# Substitutions in a minibinder against thioredoxin

The target is thioredoxin from Trapa.

Target sequence: MSAQEVQDLVRGERNVPLIIDFYATWCGPCILMAQELEMLAVQYESNAMIVKVDTDDEYEFARDMQVRGLPTLYFISPDPNKEAIRTEGLVPIQMMRDIIDNEM

Starting binder sequence: DLVDRVARGEISVEELIRRYREELEDAVDEEIYDYAQEYVFALYEMIAGGLSEEERRELREFLEYLREFYRRRGMKDLERAVEKILARL

Predicted structure:
């Protein structure tokens, strides 16, 4: 997904959490996490938006989001008053579920 | 913190090239991919900060070396990553 499309989702009104996966194709841990995120996308079909950003294609956006290590996830609540949750590195799928279910 | 040091202007193009060459010397494949996680971002940051004609020439020469380095090892993913960096130069 392009940086502009993702920024439009962040700024727009949503009634579900937005999860952004910053990755690169040469990043081994990123490939493993992408498989887990595919399963999450099926599980949360209408209850979360899950999008992916290739940092080689969107370096400026990744830089603006202060992505330093890969993979990096952002969990963004539909409530604009809640702070985004950021993770760096591999995250167990249950932790992702807990964040979506309990912190958004 | 290499990306931060590059952003702050603390590391020259010449020093970034020297460091990367040294890390790749005698590195095994797993280590090569580990170094890429830090150095690819540092290269993007170096280009974003603006380059003199001399710095641009030095970096292009290094990136061409780096592309061949990955190609010889069959690392097509890293070879393509370098091509994307070259396209920004």
């Amino acid at each position: 997904m392009s940086a502009q499309e993702v920024q439009d989702l962040v700024r727009g009104e949503r009634n579900v959490p937005l999860i952004i996966d910053f990755y690169a194709t040469w990043c081994g841990p990123c490939i493993l996490m992408a498989q887990e995120l595919e399963m999450l996308a099926v599980q949360y079909e209408s209850n979360a938006m899950i999008v992916k950003v290739d940092t080689d294609d969107e370096y400026e956006f990744a830089r603006d989001m202060q992505v330093r290590g890969l993979p990096t996830l952002y969990f963004i609540s539909p409530d604009p008053n809640k702070e985004a949750i950021r993770t760096e590195g591999l995250v167990p799928i249950q932790m992702m579920r807990d964040i979506i279910d309990n912190e958004m | 913190d290499l990306v931060d040091r590059v952003a702050r202007g603390e590391i020259s193009v010449e020093e970034l090239i020297r460091r990367y060459r040294e890390e790749l010397e005698d590195a095994v494949d797993e280590e090569i991919y580990d170094y890429a996680q830090e150095y690819v971002f540092a290269l993007y940051e170096m280009i974003a900060g603006g380059l003199s004609e001399e710095e641009r020439r030095e970096l292009r020469e290094f990136l061409e070396y780096l592309r061949e380095f990955y190609r010889r090892r069959g690392m097509k993913d890293l070879e393509r990553a370098v091509e994307k960096i070259l396209a920004r130069l």

Every structure and every effect on binding described here is a computer prediction, not a measurement.

1. The first design makes the substitution Y44N in helix 3 of the binder. Binding-wise, the variant is predicted to be essentially unchanged. Y44 hydrogen bonds to the target's D56 and lies against both D56 and Y59, while the smaller asparagine keeps only the Y59 contact. Elsewhere, the binder's A48, D77 and K84 pick up contacts with the target's R63, T25 and D56, respectively, as its F41 leaves Y59 and its R88 loses a salt bridge to the target's E60. The gains and losses may roughly cancel. The starting sequence remains the current lead.

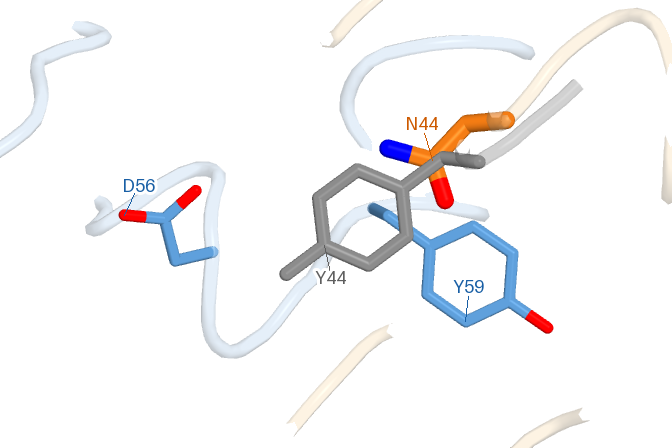
Y44N beside the target's D56 and Y59, with the old side chain in gray, the new one in orange and target residues in blue. In every panel, a dashed line is a polar contact in that particular model; the text goes by what most predictions agree on, which may be fewer bonds.

2. Next comes Q37E, also in helix 3. In this model, it appears to leave the binder worse at binding the target. Glutamine and glutamate are similar in shape, and both rest against the target's W26, an aromatic residue in a loop. Farther away, the binder's R88 trades its salt bridge with the target's E60 for hydrogen bonds to the backbone of D56 and D57. Burying some of the new charge could carry a cost, but the contacts offer no clear explanation. Q37 stays.

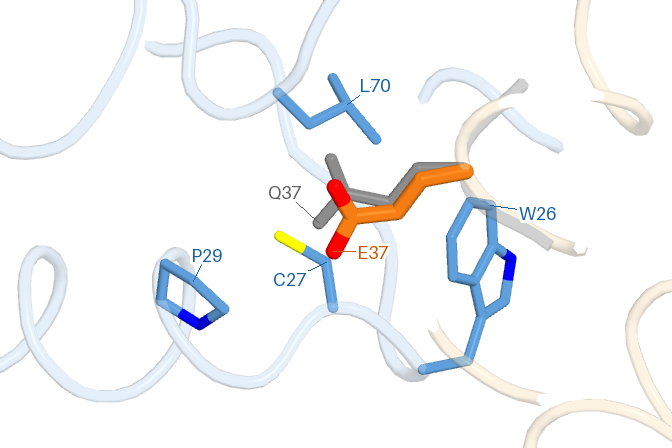
Q37E with the target's W26, C27, P29 and L70.

3. D4L replaces an acidic residue in helix 1 with a hydrophobic one, and predicted binding goes down. D4 forms a salt bridge with R68 in a target loop. Leucine still touches that arginine but cannot pair with its positive charge, which suggests that the charge pairing is worth more here than simple contact. The current lead keeps D4.

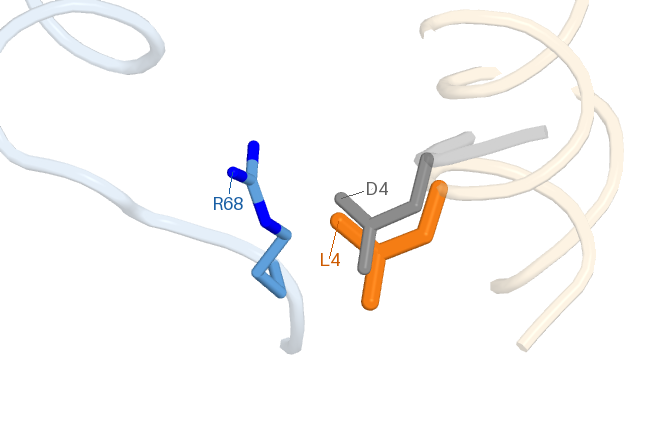
D4L next to the target's R68.

4. With G49Q in place in helix 3, predicted binding is about the same as for the current lead. Neither the glycine nor the glutamine makes lasting contact with the target, and the only addition is a contact between the binder's K84 and the target's D56. Glutamine generally suits a helix better than glycine does, but that brings no evident benefit here. The substitution is not carried forward.

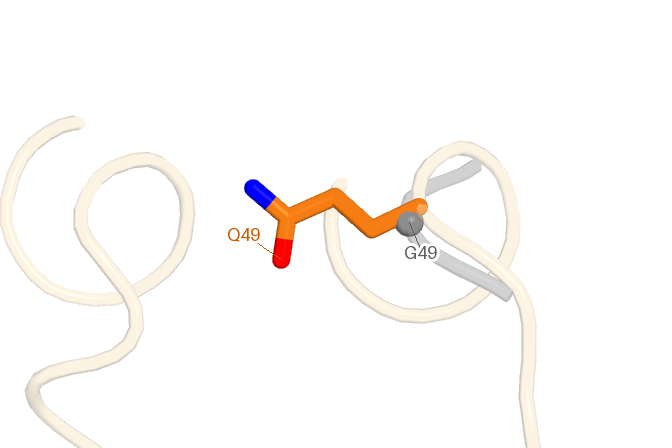
G49Q, with no target residue near enough to be drawn.

5. E45K reverses a charge in helix 3, and predicted binding is severely impaired. E45 lies against the target's R63, forms a salt bridge with it and hydrogen bonds to Y59 on the same target helix. With lysine, the model finds no reliable placement for the binder, so there are no new contacts to read. A likely cause is that an attraction to R63 has become a repulsion. E45 is retained.

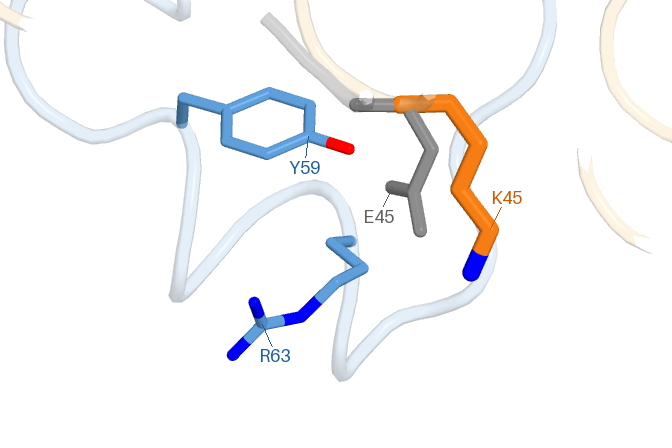
E45K with the target's Y59 and R63.

6. V40P puts a proline into helix 3. The model suggests that this leaves the binder far worse at binding the target. V40 is part of the group of binder side chains around the target's W26, and the proline variant cannot be positioned with any certainty. Proline lacks the backbone NH that a helix needs for its hydrogen bonding, so it may distort the helix carrying much of the interface as well as disturbing the W26 contact. Valine stays.

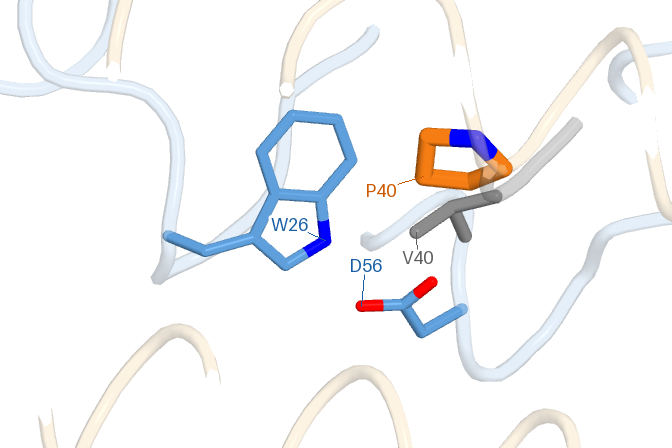
V40P near the target's W26 and D56.

7. For F41W, which enlarges an aromatic side chain in helix 3, the predicted effect on binding is a decline. F41 nestles among the target's T55, Y59, V67, R68 and L70. Tryptophan keeps these contacts except for R68, and the binder's K84 gains one with the target's D56. The site seems to fit a phenyl ring better than the bulkier indole, so extra hydrophobic surface is no automatic gain. The current lead keeps F41.

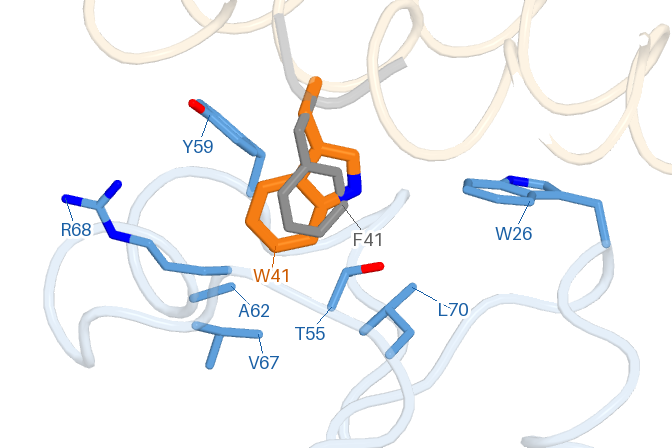
F41W among the target's W26, T55, Y59, A62, V67, R68 and L70.

8. With D77I in helix 5, binding is expected to be much weaker than for the current lead. D77 sits against the target's W26, and an isoleucine might seem a natural partner for that ring, yet the variant yields no trustworthy binding geometry. The original contact does not explain so large a drop. The branched side chain may fit poorly, or the aspartate may help hold the binder's own structure in shape. D77 is kept.

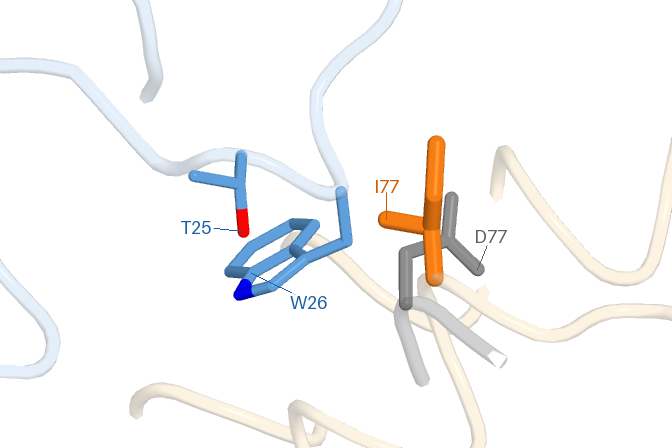
D77I beside the target's T25 and W26.

9. K84Q removes a positive charge from helix 5. Binding-wise, this variant is predicted to be impaired. K84 forms a salt bridge with the target's D57, whereas glutamine hydrogen bonds to D57 and touches the neighbouring D56. The binder's R80 takes up a salt bridge with D57, but apparently this does not make up the difference. The acidic loop seems to prefer a positive partner at position 84, and lysine remains.

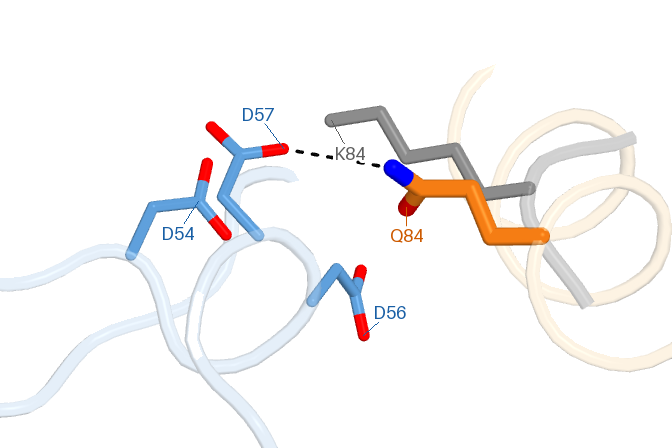
K84Q with the target's D54, D56 and D57.

10. R88P, near the end of helix 5, appears in this model to make the binder much worse at binding the target. R88 forms a salt bridge with the target's E60, while the proline variant has no dependable modelled pose. Proline takes away both the charge and the reach of arginine and may also disturb the end of the helix. This design cannot separate those effects, and it is set aside.

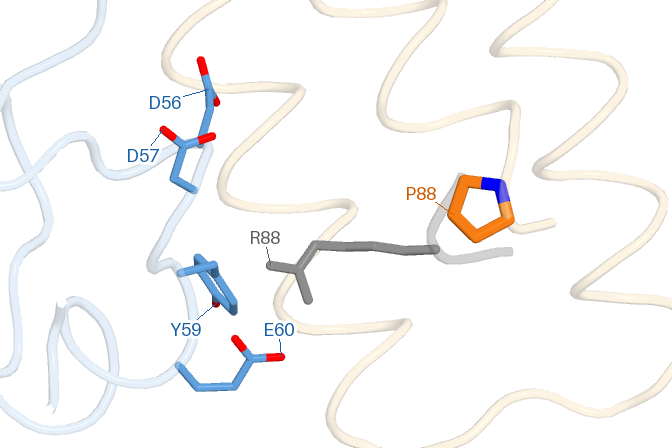
R88P, with the variant laid onto the earlier design's pose, near the target's D56, D57, Y59 and E60.

11. R88M tries a long, uncharged side chain at the same position, and predicted binding falls sharply. Methionine rests on the target's Y59 in place of the salt bridge to E60. The binder's F41 loses its contact with Y59 and its E45 loses the hydrogen bond to that residue, while its A48, D77 and K84 gain contacts with the target's R63, T25 and D56. Methionine suits helices, so helix disruption is unlikely to explain both results at position 88. Design 1 lost the E60 salt bridge without harm, which points to a broader role for arginine, perhaps its positive charge near an acidic stretch of the target. R88 stays.

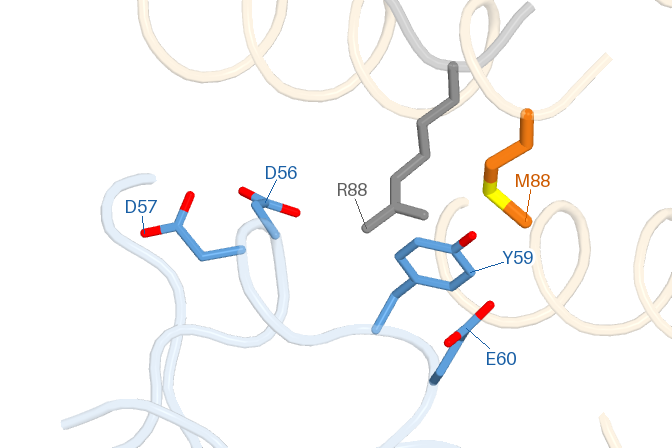
R88M with the target's D56, D57, Y59 and E60.

12. With F41D in place, predicted binding is far weaker than for the current lead. The phenyl ring that reaches the target's T55, Y59, V67, R68 and L70 gives way to a short, charged side chain, and the model no longer settles on a convincing complex. Aspartate would probably leave this largely hydrophobic site underfilled, and its charge is costly to shield from water. Together with F41W, this suggests that both size and hydrophobicity matter at position 41. Phenylalanine is retained.

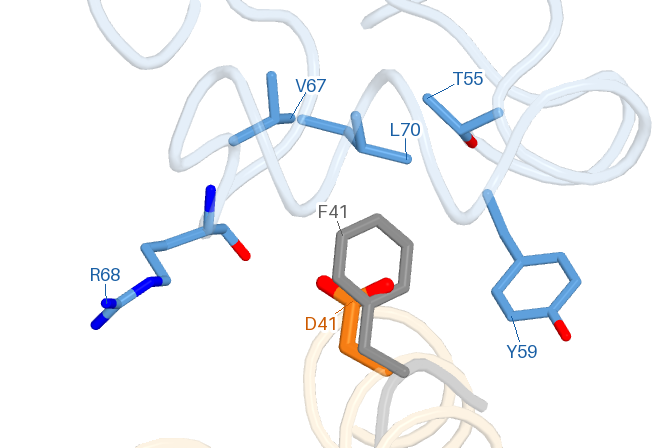
F41D among the target's T55, Y59, V67, R68 and L70.

13. A36M lengthens a side chain in helix 3, and predicted binding is improved. Alanine already touches the target's W26, but the flexible, sulfur-containing methionine can plausibly cover more of the ring. The rest of the interface also shifts. The binder's A48 and K84 gain contacts with the target's R63 and D56, and its R88 exchanges the E60 salt bridge for a hydrogen bond to the backbone of D56. The target's Y59 loses its contact with the binder's F41 and its hydrogen bond with E45. Similar shifts occur in designs that do not improve, so better packing on W26 is the likelier reason. The A36M design becomes the current lead.

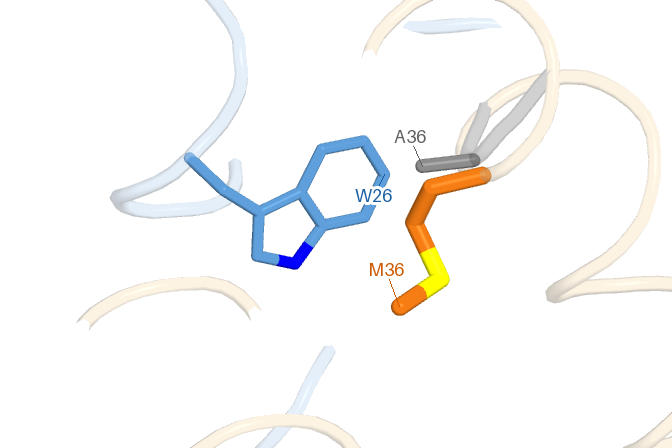
A36M against the target's W26.

14. E45W, made on the A36M background, appears to leave the binder far worse at binding the target in this model. In the current lead, E45 forms a salt bridge with the target's R63. Tryptophan lies against R63 but offers no negative charge. Both lysine and tryptophan give large drops at this position, so the simplest inference is that the acidic partner for R63 is what counts. E45 stays.

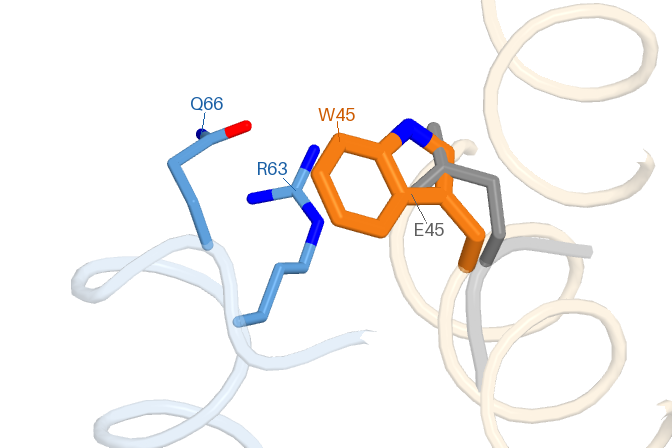
E45W with the target's R63 and Q66.

15. Y44N returns, now alongside M36, and predicted binding goes up. In the current lead, Y44 hydrogen bonds to the target's D56 and rests on Y59. Asparagine only grazes Y59, and the binder's R88 also loses its hydrogen bond to the backbone of D56. These losses do not explain an improvement, although a smaller residue might let the binder settle more comfortably around M36. The same substitution was neutral in design 1, so its value appears to depend on the background. The design with both A36M and Y44N becomes the current lead.

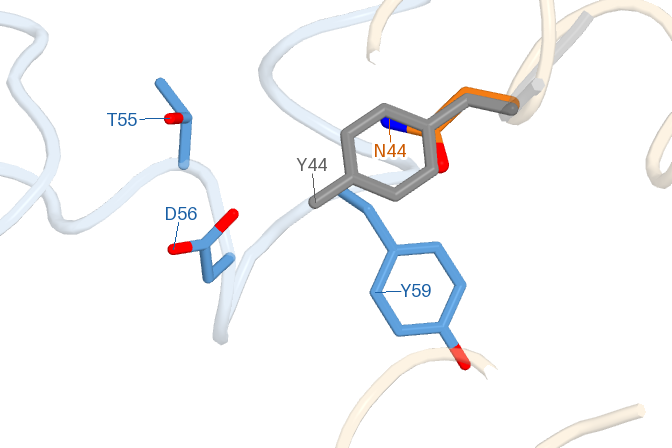
Y44N near the target's T55, D56 and Y59.

16. With Q37E added to those two substitutions, modelled binding is about the same as for the current lead. Q37 now touches the target's L70 as well as W26 and hydrogen bonds to the backbone of L70, and glutamate preserves all of this. The drop seen in design 2 does not recur, perhaps because either side chain can make that backbone bond in this arrangement. With no gain, Q37 is kept.

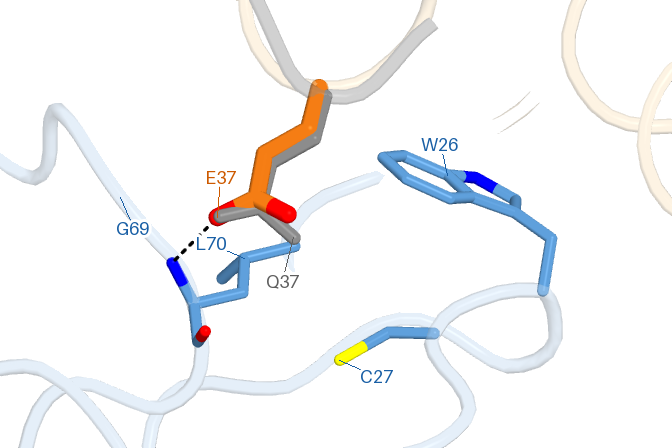
Q37E with the target's W26, C27, G69 and L70.

17. L78A shortens a side chain in helix 5. Binding-wise, the variant is predicted to be greatly impaired. Leucine sits against the target's W26, which alanine scarcely reaches. The binder's Q37 and D77 gain contacts with the target's G69 and T25, evidently without compensating. The smaller residue probably leaves a gap beside the tryptophan and may loosen the binder's own packing too. L78 stays.

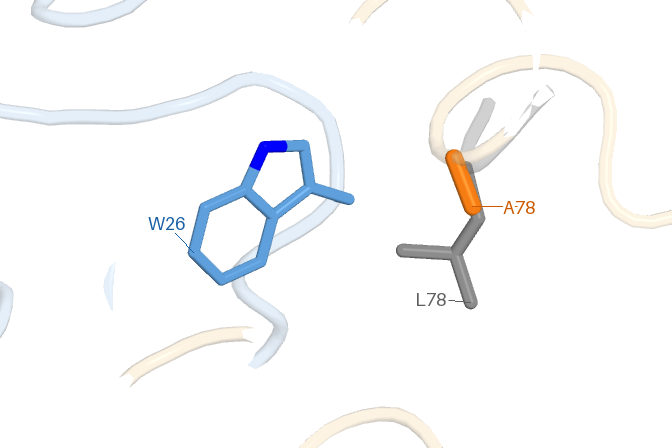
L78A beside the target's W26.

The best design overall is design 15, which carries A36M and Y44N. Its predicted binding is far better than that of the starting sequence, and its interface is modelled with confidence.

Final binder sequence: DLVDRVARGEISVEELIRRYREELEDAVDEEIYDYMQEYVFALNEMIAGGLSEEERRELREFLEYLREFYRRRGMKDLERAVEKILARL

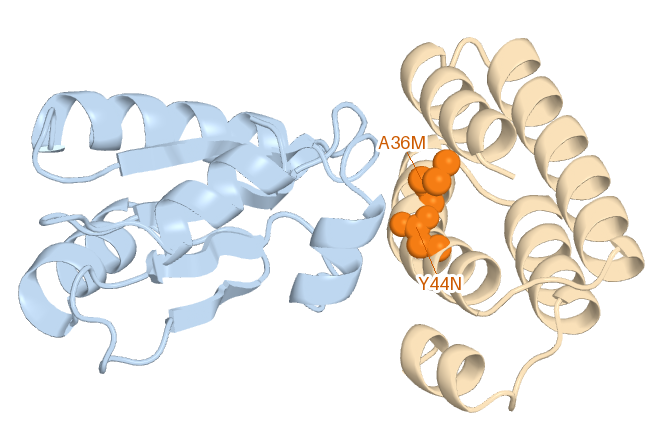
The whole final complex, with the target in pale blue, the binder in pale orange and the side chains that differ from the start as orange spheres.

The predictions favor a binder that closely surrounds the target's W26, here with Y33, M36, Q37, V40, D77 and L78. Methionine does better than alanine at position 36 and leucine much better than alanine at 78, though a hydrophobic residue is not always preferred, as D77I shows. Binder position 41 does best with phenylalanine, which in the final model lies along the target's V67, R68, G69 and L70. Nearby, the binder's Q37 hydrogen bonds to the backbone of L70, and glutamate offers no advantage there.

Around these contacts, the predictions favor complementary charges: an acid at binder position 45 for the target's R63, an acid at 4 for R68 (joined by the binder's D1 in the final model), and lysine at 84 for D57. Arginine is preferred at 88, even though it ends up against the target's Y59 with no bridge to E60. Asparagine is favored over tyrosine at 44 once M36 is present, and position 49 appears indifferent to glycine or glutamine. The changes to avoid are proline in the contacting helices, removing or reversing those charges, a bulkier ring or an acid at 41, and trimming the leucine that meets W26.